# Nanobody design against a Ruminococcus cytidine deaminase family protein

The target, a cytidine deaminase family protein from Ruminococcus: MDKEWEKLYVEACRLQGEKKLSKYMKVGSVAAAILTTNGNIYSGVSLANSCAVGLCAERNAIGTMLTNGETEISRIIAVKDNGRIINPCGVCQECMCQLGAYSKNIKIMMSNHEVRTLSELINEWWGNQSDE

The starting nanobody, numbered sequentially like the target: QVQLVEYGGGSVQAGGYLRLSCVASGSGGRFLLGGWYRQAPGKERELVASINIVDSTYYADSVKGRFTISRDNAKNTVYLQMNSLKPEDTAVYYCAALWSIEDDTYYWGQGTQVTVSS

Modelled complex:
């Protein structure tokens, strides 16, 4: 069993838990954990909001990573519903693509428990166009 | 590979109790996420309760306060204590588990019948 995936899963499970903050906002329906290429772990919870204000757990975790001066994801996992693994949505996949050329190698734990790279999910990303 | 076997189903009068057990056998490992689902005739399967690797629990609203999920890692077993049973709890109860994060999907048991008569 891969200890680093289990560490990320445990961290995401510790944070996952839906809480209603107001009639406009729920927090923590999803939680995500990132392992950086430097071996550090960053995490985040989802914001589910009225009026399209929300923030995916993955993007929250990426923001935390970036705030701490790190830019390279090695592995990412997201969980909902008390520990069910979910796939990153298209917005989260796009966000990861924009981190840089190395993002193609990001390893993602999929809901079917396979590990896929970001390049396997997005083969013809718009940003792969020739330099202009 | 992991095999899940449910025990403890049966028939009981309304207001009674049952305790279900789900025993995992196979290669080494542990429950990362263990859960109980149920399916009544003509209805979709629904999640009743789950317990994850950090002992966080979830319960469906219909069973909160009456059912308790727990686990015993030494025995690779997840339990569902079902108290104050109602005829509406009548269903086939299935154990499901995430056993290993990189090797497999969810595993399912064969199901055990729970019947609650009024």
């Amino acid at each position: 069993m891969d200890k680093e995936w289990e560490k990320l899963y445990v961290e995401a499970c510790r944070l996952q838990g839906e809480k209603k903050l107001s009639k406009y906002m729920k927090v923590g329906s999803v939680a995500a954990a990132i392992l950086t290429t430097n071996g550090n772990i960053y995490s985040g919870v989802s914001l589910a909001n009225s009026c399209a204000v929300g923030l995916c757990a993955e993007r929250n975790a990426i923001g935390t990573m970036l705030t701490n001066g790190e830019t390279e994801i090695s592995r990412i996992i997201a969980v909902k519903d008390n520990g069910r693994i979910i796939n990153p949505c298209g917005v989260c996949q796009e966000c990861m693509c924009q981190l840089g050329a190395y993002s193609k190698n990001i390893k993602i734990m999929m809901s079917n428990h396979e590990v896929r790279t970001l390049s396997e999910l997005i083969n013809e990303w718009w940003g792969n166009q020739s330099d202009e | 590979q992991v095999q899940l076997v449910e025990y403890g189903g049966g028939s009981v009068q309304a207001g009674g109790y049952l305790r279900l057990s789900c025993v995992a056998s196979g290669s080494g490992g542990r429950f990362l996420l263990g859960g109980w689902y149920r399916q009544a005739p003509g209805k979709e399967r629904e999640l009743v309760a789950s317990i994850n690797i950090v002992d966080s629990t979830y319960y469906a609203d219909s069973v909160k306060g009456r059912f308790t999920i727990s686990r015993d890692n030494a025995k690779n077993t997840v339990y569902l204590q079902m108290n104050s049973l109602k005829p509406e709890d009548t269903a086939v109860y299935y154990c499901a588990a995430l056993w290993s994060i990189e090797d497999d999907t969810y595993y399912w048991g064969q199901g055990t019948q729970v019947t609650v008569s009024s």

All structures here were computed, so every effect on binding is a prediction rather than a measurement.

## CDR1 and CDR2 at target Gly83 and the helix

Leu33Asn, in the binder's CDR1, was predicted to be deleterious relative to the starting nanobody, which remained the reference. Leu33 had rested against target Gly83, and with asparagine the binder could not be placed confidently. Glycine leaves its backbone exposed, and leucine probably covered this spot better than a polar amide.

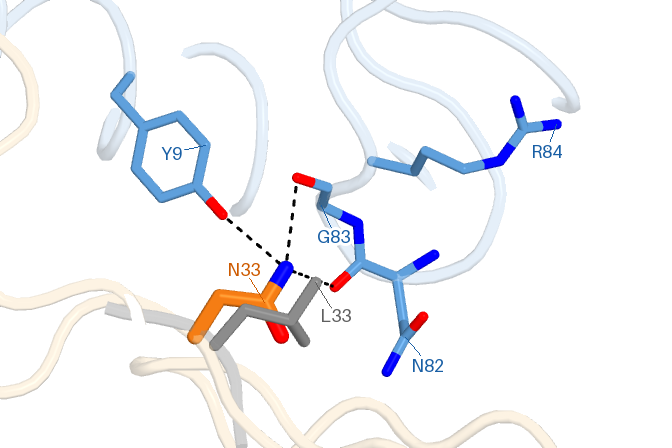
Leu33Asn near target Tyr9, Asn82, Gly83 and Arg84, with the old side chain gray, the new one orange and target residues blue. Throughout, dashed lines are the polar contacts of just the one model drawn; the discussion ignores those that don't recur across predictions.

Ile53Val, in CDR2, was predicted to be beneficial, and this design became the reference. Isoleucine had lain against Tyr9 and Val10 of the target helix; valine kept these contacts and added Cys13. Trimming a carbon while retaining a branched, nonpolar side chain may have let the loop settle closer.

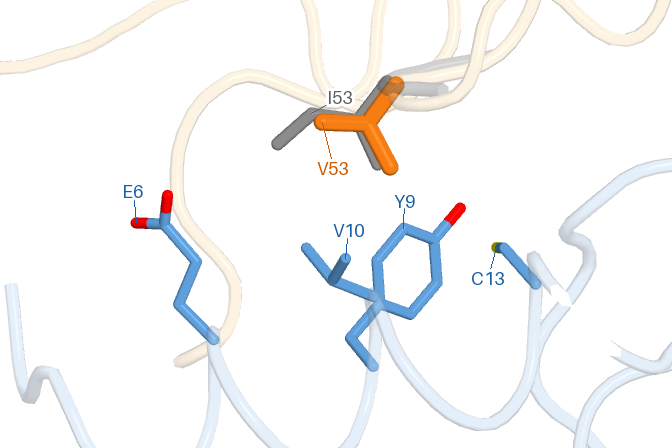
Ile53Val beside target Glu6, Tyr9, Val10 and Cys13.

## CDR3 and the target's Asn82 loop

The prediction for Gly28Ala/Glu102Arg was deleterious. Binder position 28 made no lasting contact in either form. In CDR3, arginine removed the like-charge pairing of Glu102 with target Asp2, but formed no salt bridge and lost a hydrogen bond to target Trp5. Binder Asn52 and Leu98 also parted from target Cys13 and Tyr9, respectively. These losses may have outweighed the relief of repulsion.

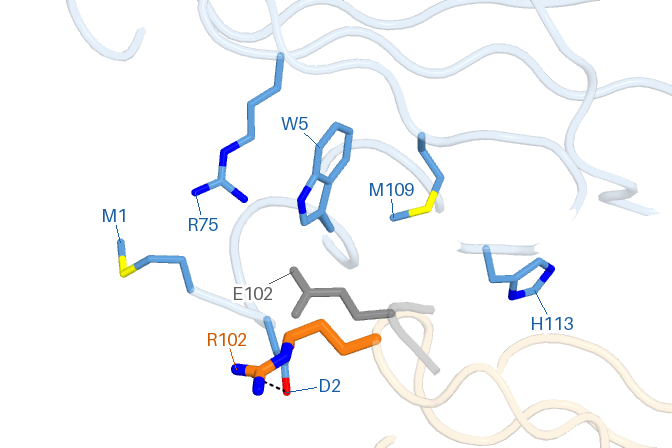
Glu102Arg with target residues including Asp2, Trp5 and Met109.

Ser56Asp/Tyr106Ser was predicted to be strongly deleterious. Ser56 had hydrogen-bonded to target Asn82 through backbone and side chain, whereas aspartate only grazed target Cys13 and Gln16. Binder Ser50 and Asn52 lost hydrogen bonds to Asn82 as well. Since position 106 gave up only a faint contact with target His113, the disrupted CDR2 network was the likelier cause, although neither change was tested alone.

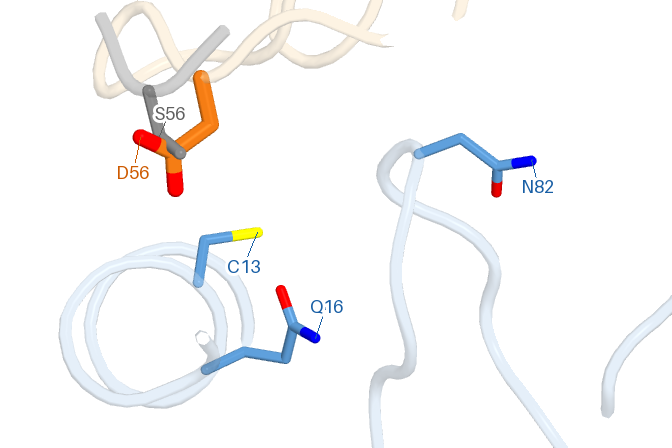
Ser56Asp near target Cys13, Gln16 and Asn82.

A deleterious effect was predicted for Thr57Ile/Leu98His. Binder position 57 skimmed target Asn82 before and after. Leu98, in CDR3, had sat against target Tyr9 and His113, but the more polar histidine kept only a marginal contact with His113. Binder Asn52 also lost target Cys13, and binder Ile101 lost target Met109, suggesting a generally looser fit.

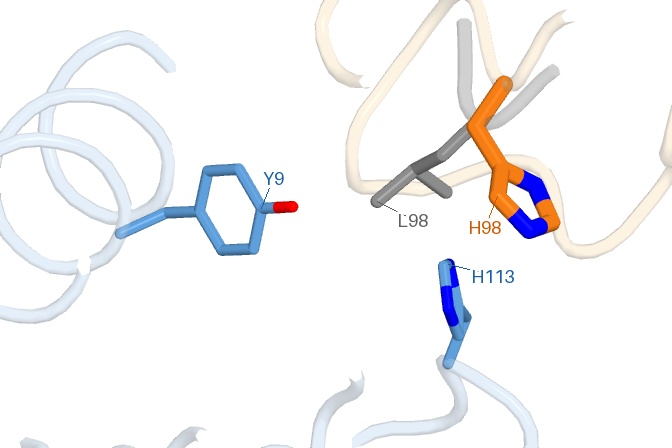
Leu98His beside target Tyr9 and His113.

## Around binder positions 32, 33 and 52

Together, Leu32Ile/Asp104Glu were predicted to be strongly deleterious. Leu32 had leaned on Glu6 and Tyr9 of the target helix, while Asp104 had no stable partner. The design yielded no reliable complex. Both changes were conservative, and the contacts did not explain so large an effect.

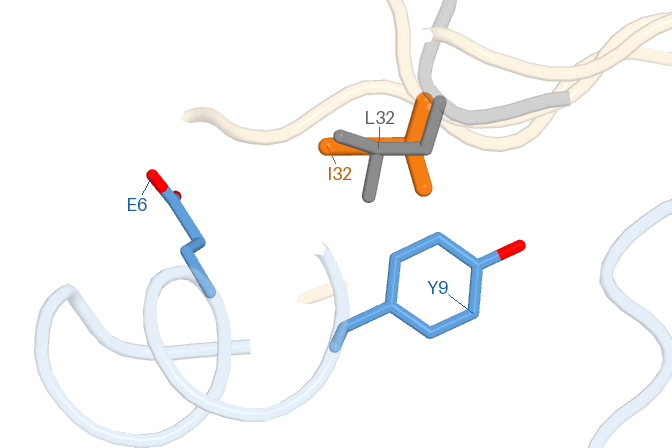
Leu32Ile beside target Glu6 and Tyr9.

The single change Asn52His was also predicted to be strongly deleterious. Asn52 had touched target Cys13 and hydrogen-bonded to the backbone and side chain of target Asn82. With histidine, the binder's position became uncertain. The larger ring probably could not reproduce the bonding geometry of the compact amide.

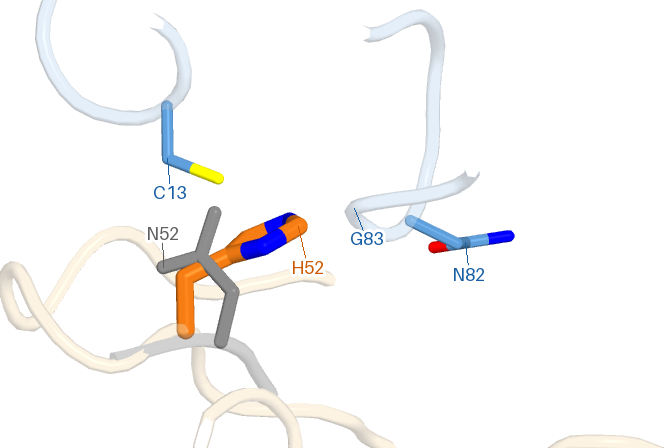
Asn52His near target Cys13, Asn82 and Gly83.

For Leu33Thr/Asp103Tyr, the predicted effect was deleterious. Thr33 exchanged the contact with target Gly83 for a hydrogen bond to target Tyr9. Where Asp103 had only brushed target His113, Tyr103 formed a backbone-to-backbone hydrogen bond with it and reached target Val115. However, binder Ser50 and Asn52 lost hydrogen bonds to target Asn82, and Asn52 lost target Cys13. The new contacts apparently did not repay the cost to CDR2.

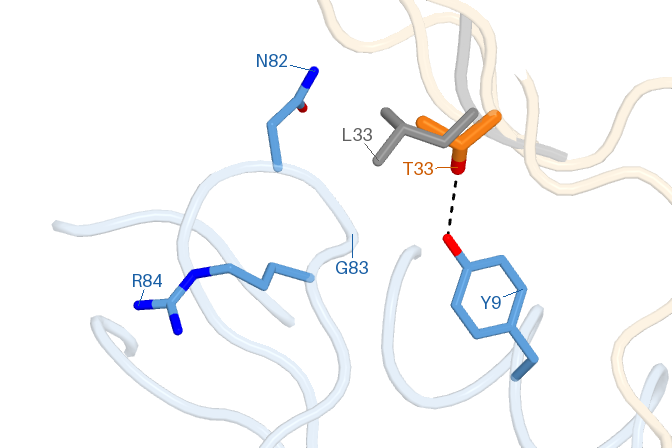
Leu33Thr among target Tyr9, Asn82, Gly83 and Arg84.

Leu32Glu was predicted to be strongly deleterious on its own, and no dependable binding arrangement emerged. The change put a carboxylate where leucine had met target Glu6 and Tyr9. Repulsion from Glu6 and the loss of a nonpolar partner for the aromatic ring were both plausible causes.

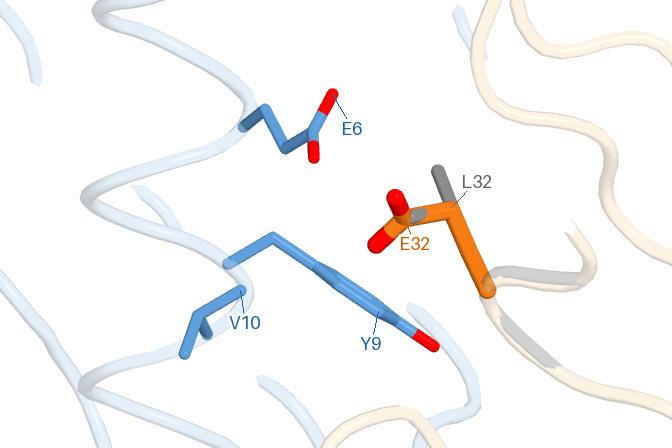
Leu32Glu overlaid on the reference complex, near target Glu6, Tyr9 and Val10.

A strongly deleterious prediction followed for Asn52Ala/Ser56Asn. Both original residues had hydrogen-bonded to target Asn82, and the new design could not be positioned reliably. Alanine has no polar side chain and asparagine is bulkier than serine, so either could have upset this closely fitted network.

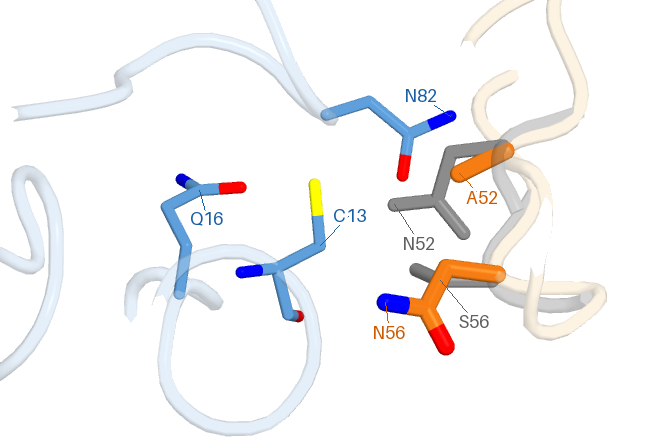
Asn52Ala/Ser56Asn overlaid on the reference complex, near target Cys13, Gln16 and Asn82.

Leu32Tyr/Thr57Lys/Leu98Gln was predicted to be deleterious. On the target, Tyr32 kept Tyr9, left Glu6 and hydrogen-bonded to His113, which binder Asp104 now also contacted. Lys57 stayed peripheral. Gln98 lost target Tyr9 and scarcely reached His113, as histidine had, hinting that this position preferred a nonpolar residue. Binder Asn52 and Glu102 also lost close contact with target Cys13 and Asp2, respectively.

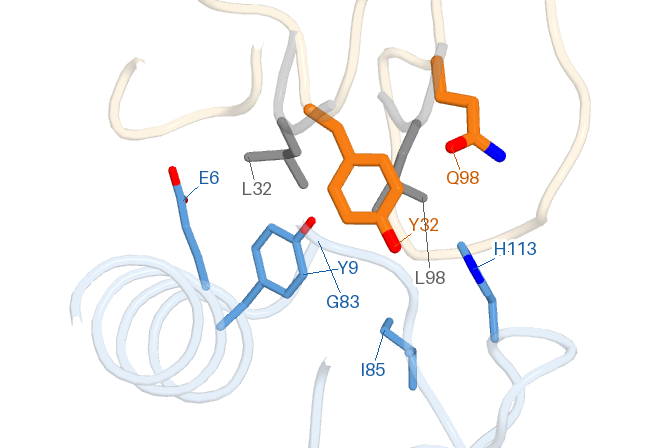
Leu32Tyr/Leu98Gln with target residues including Glu6, Tyr9 and His113.

## CDR3 and its neighboring loops

Glu102Tyr/Tyr106Glu was predicted to be strongly beneficial, and joined Val53 in the new reference. Tyr102 removed the negative charge beside target Asp2, hydrogen-bonded to that residue's backbone and lay against target Trp5. Glu106 replaced a glancing contact with target His113 by a salt bridge to target Arg84. That arginine also gained a hydrogen bond from binder framework residue Tyr37, and binder Leu33 now met target Asn82 and Arg84.

Some contacts lapsed: binder Leu32 left target Glu6, binder Asn52 left target Cys13, and binder Ser50 lost its backbone bond to target Asn82. Better charge matching at both sites probably outweighed these losses, but neither change could be credited alone.

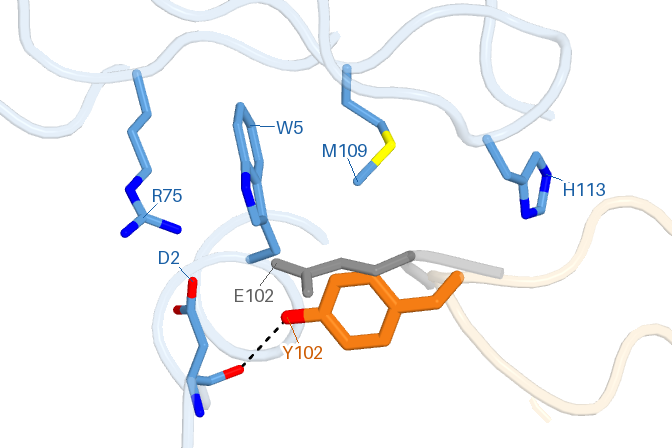
Glu102Tyr with target residues including Asp2, Trp5 and Met109.

Against this reference, Leu33Phe/Asn52Glu/Tyr58Ile was predicted to be strongly deleterious, leaving no trustworthy model of the complex. All the replaced residues had bordered target Asn82, though Tyr58 only lightly. A larger ring at 33 could have crowded the site, while glutamate at 52 could not donate hydrogen bonds as the amide could.

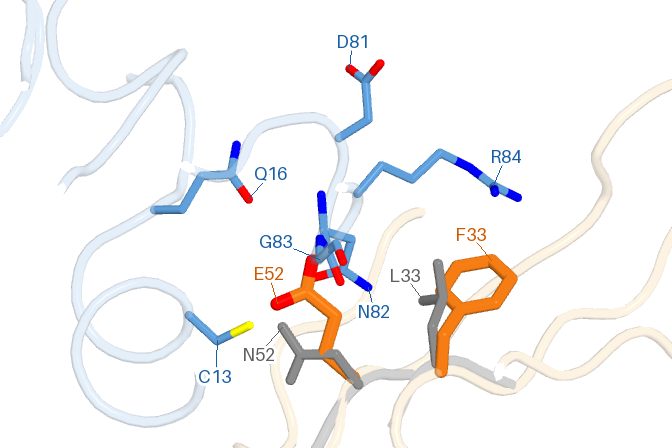
Leu33Phe/Asn52Glu overlaid on the reference complex, with target residues including Asp81, Asn82 and Arg84.

The CDR1 design Gly28Leu/Arg30Gly/Leu32Ile was predicted to be beneficial and became the reference. Position 28 still had no steady partner, Gly30 gave up the salt bridge from Arg30 to target Glu6, and Ile32 retained target Tyr9. Binder Tyr58, Leu98 and Tyr102 gained contacts with target Asn82, His113 and Met109, respectively, while binder Ser56 lost its side-chain bond to Asn82.

A more flexible CDR1 may have let the binder reseat, although the local contacts did not explain the gain. Ile32 had earlier appeared in a strongly deleterious design, so that prediction presumably reflected Asp104Glu or the different surrounding sequence.

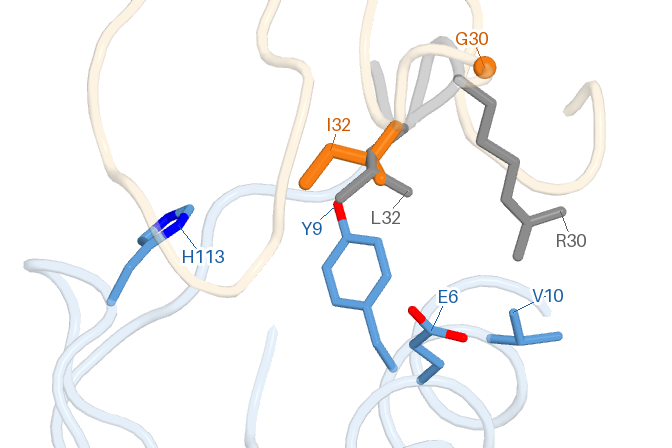
Arg30Gly/Leu32Ile near target Glu6, Tyr9, Val10 and His113.

For Leu98Pro/Tyr102Phe, the prediction was strongly deleterious, and the binding mode was left unresolved. Leu98 had contacted target His113, and proline might have distorted the CDR3 backbone. Phenylalanine kept a ring suited to target Trp5 and Met109 but lacked the hydroxyl for bonding to the backbone of target Asp2. Their contributions could not be separated.

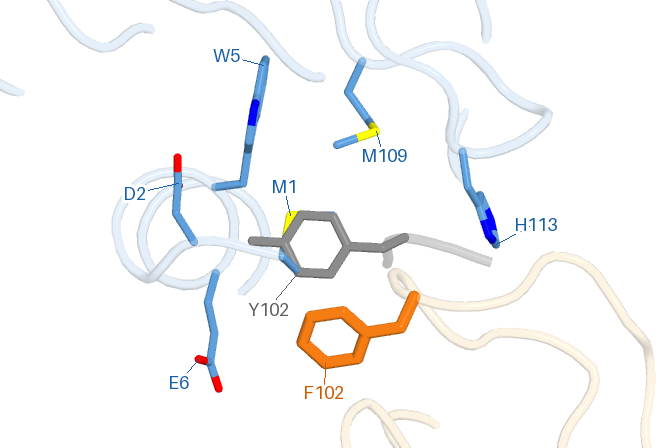
Tyr102Phe with target residues including Asp2, Trp5 and Met109.

Ser100Lys/Ile101Leu/Tyr102Arg was predicted to be strongly deleterious, with no convincing placement on the target. Ser100 and Ile101 had made backbone hydrogen bonds to target His113. Ile101 had also nestled against target Trp5, Glu6 and Tyr9, and Tyr102 against target Trp5 and Met109. Long, positive side chains and altered branching probably fitted this largely nonpolar patch poorly.

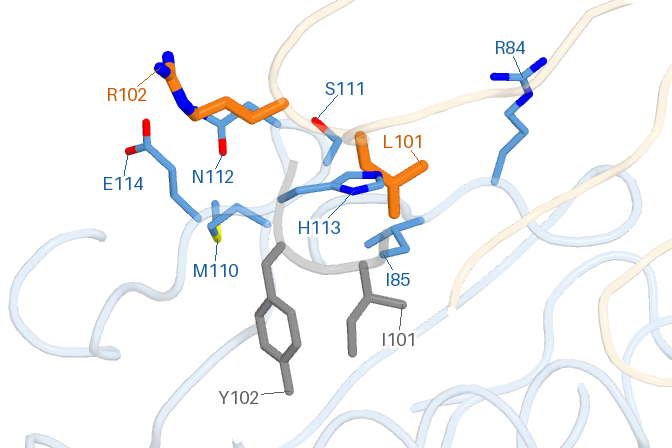
Ile101Leu/Tyr102Arg overlaid on the reference complex, with target residues including Arg84, Ile85 and His113.

## The whole interface

The best design carried Gly28Leu/Arg30Gly/Leu32Ile/Ile53Val/Glu102Tyr/Tyr106Glu. Together, these changes were predicted to be strongly beneficial relative to the start, and the interface was modeled with confidence.

Its sequence: QVQLVEYGGGSVQAGGYLRLSCVASGSLGGFILGGWYRQAPGKERELVASINVVDSTYYADSVKGRFTISRDNAKNTVYLQMNSLKPEDTAVYYCAALWSIYDDTEYWGQGTQVTVSS

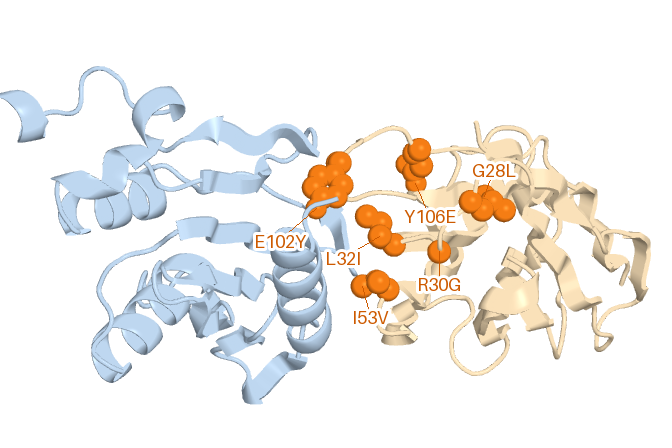
The final complex, with the target pale blue, the binder pale orange and side chains that differ from the start as orange spheres.

The predictions favored nonpolar cover for the target helix around Tyr9: leucine or isoleucine at binder position 32, valine at 53, and the original Val54 and Ile101. Around target Asn82, they favored the binder's compact, neutral hydrogen-bonding residues Ser50, Asn52 and Ser56, flanked by Leu33 and Tyr58. In CDR3, they favored Leu98 and backbone hydrogen bonds at target His113, along with the combination of Tyr102 by target Asp2 and Trp5 and Glu106 opposite target Arg84. The salt bridge from binder Arg30 appeared dispensable.

The predictions disfavored glutamate at binder position 32, asparagine at 33 and every design that replaced Asn52. With less certainty, because other changes accompanied them, they also argued against replacing Ser56, placing polar residues or proline at 98, and putting a charge of either sign at 102.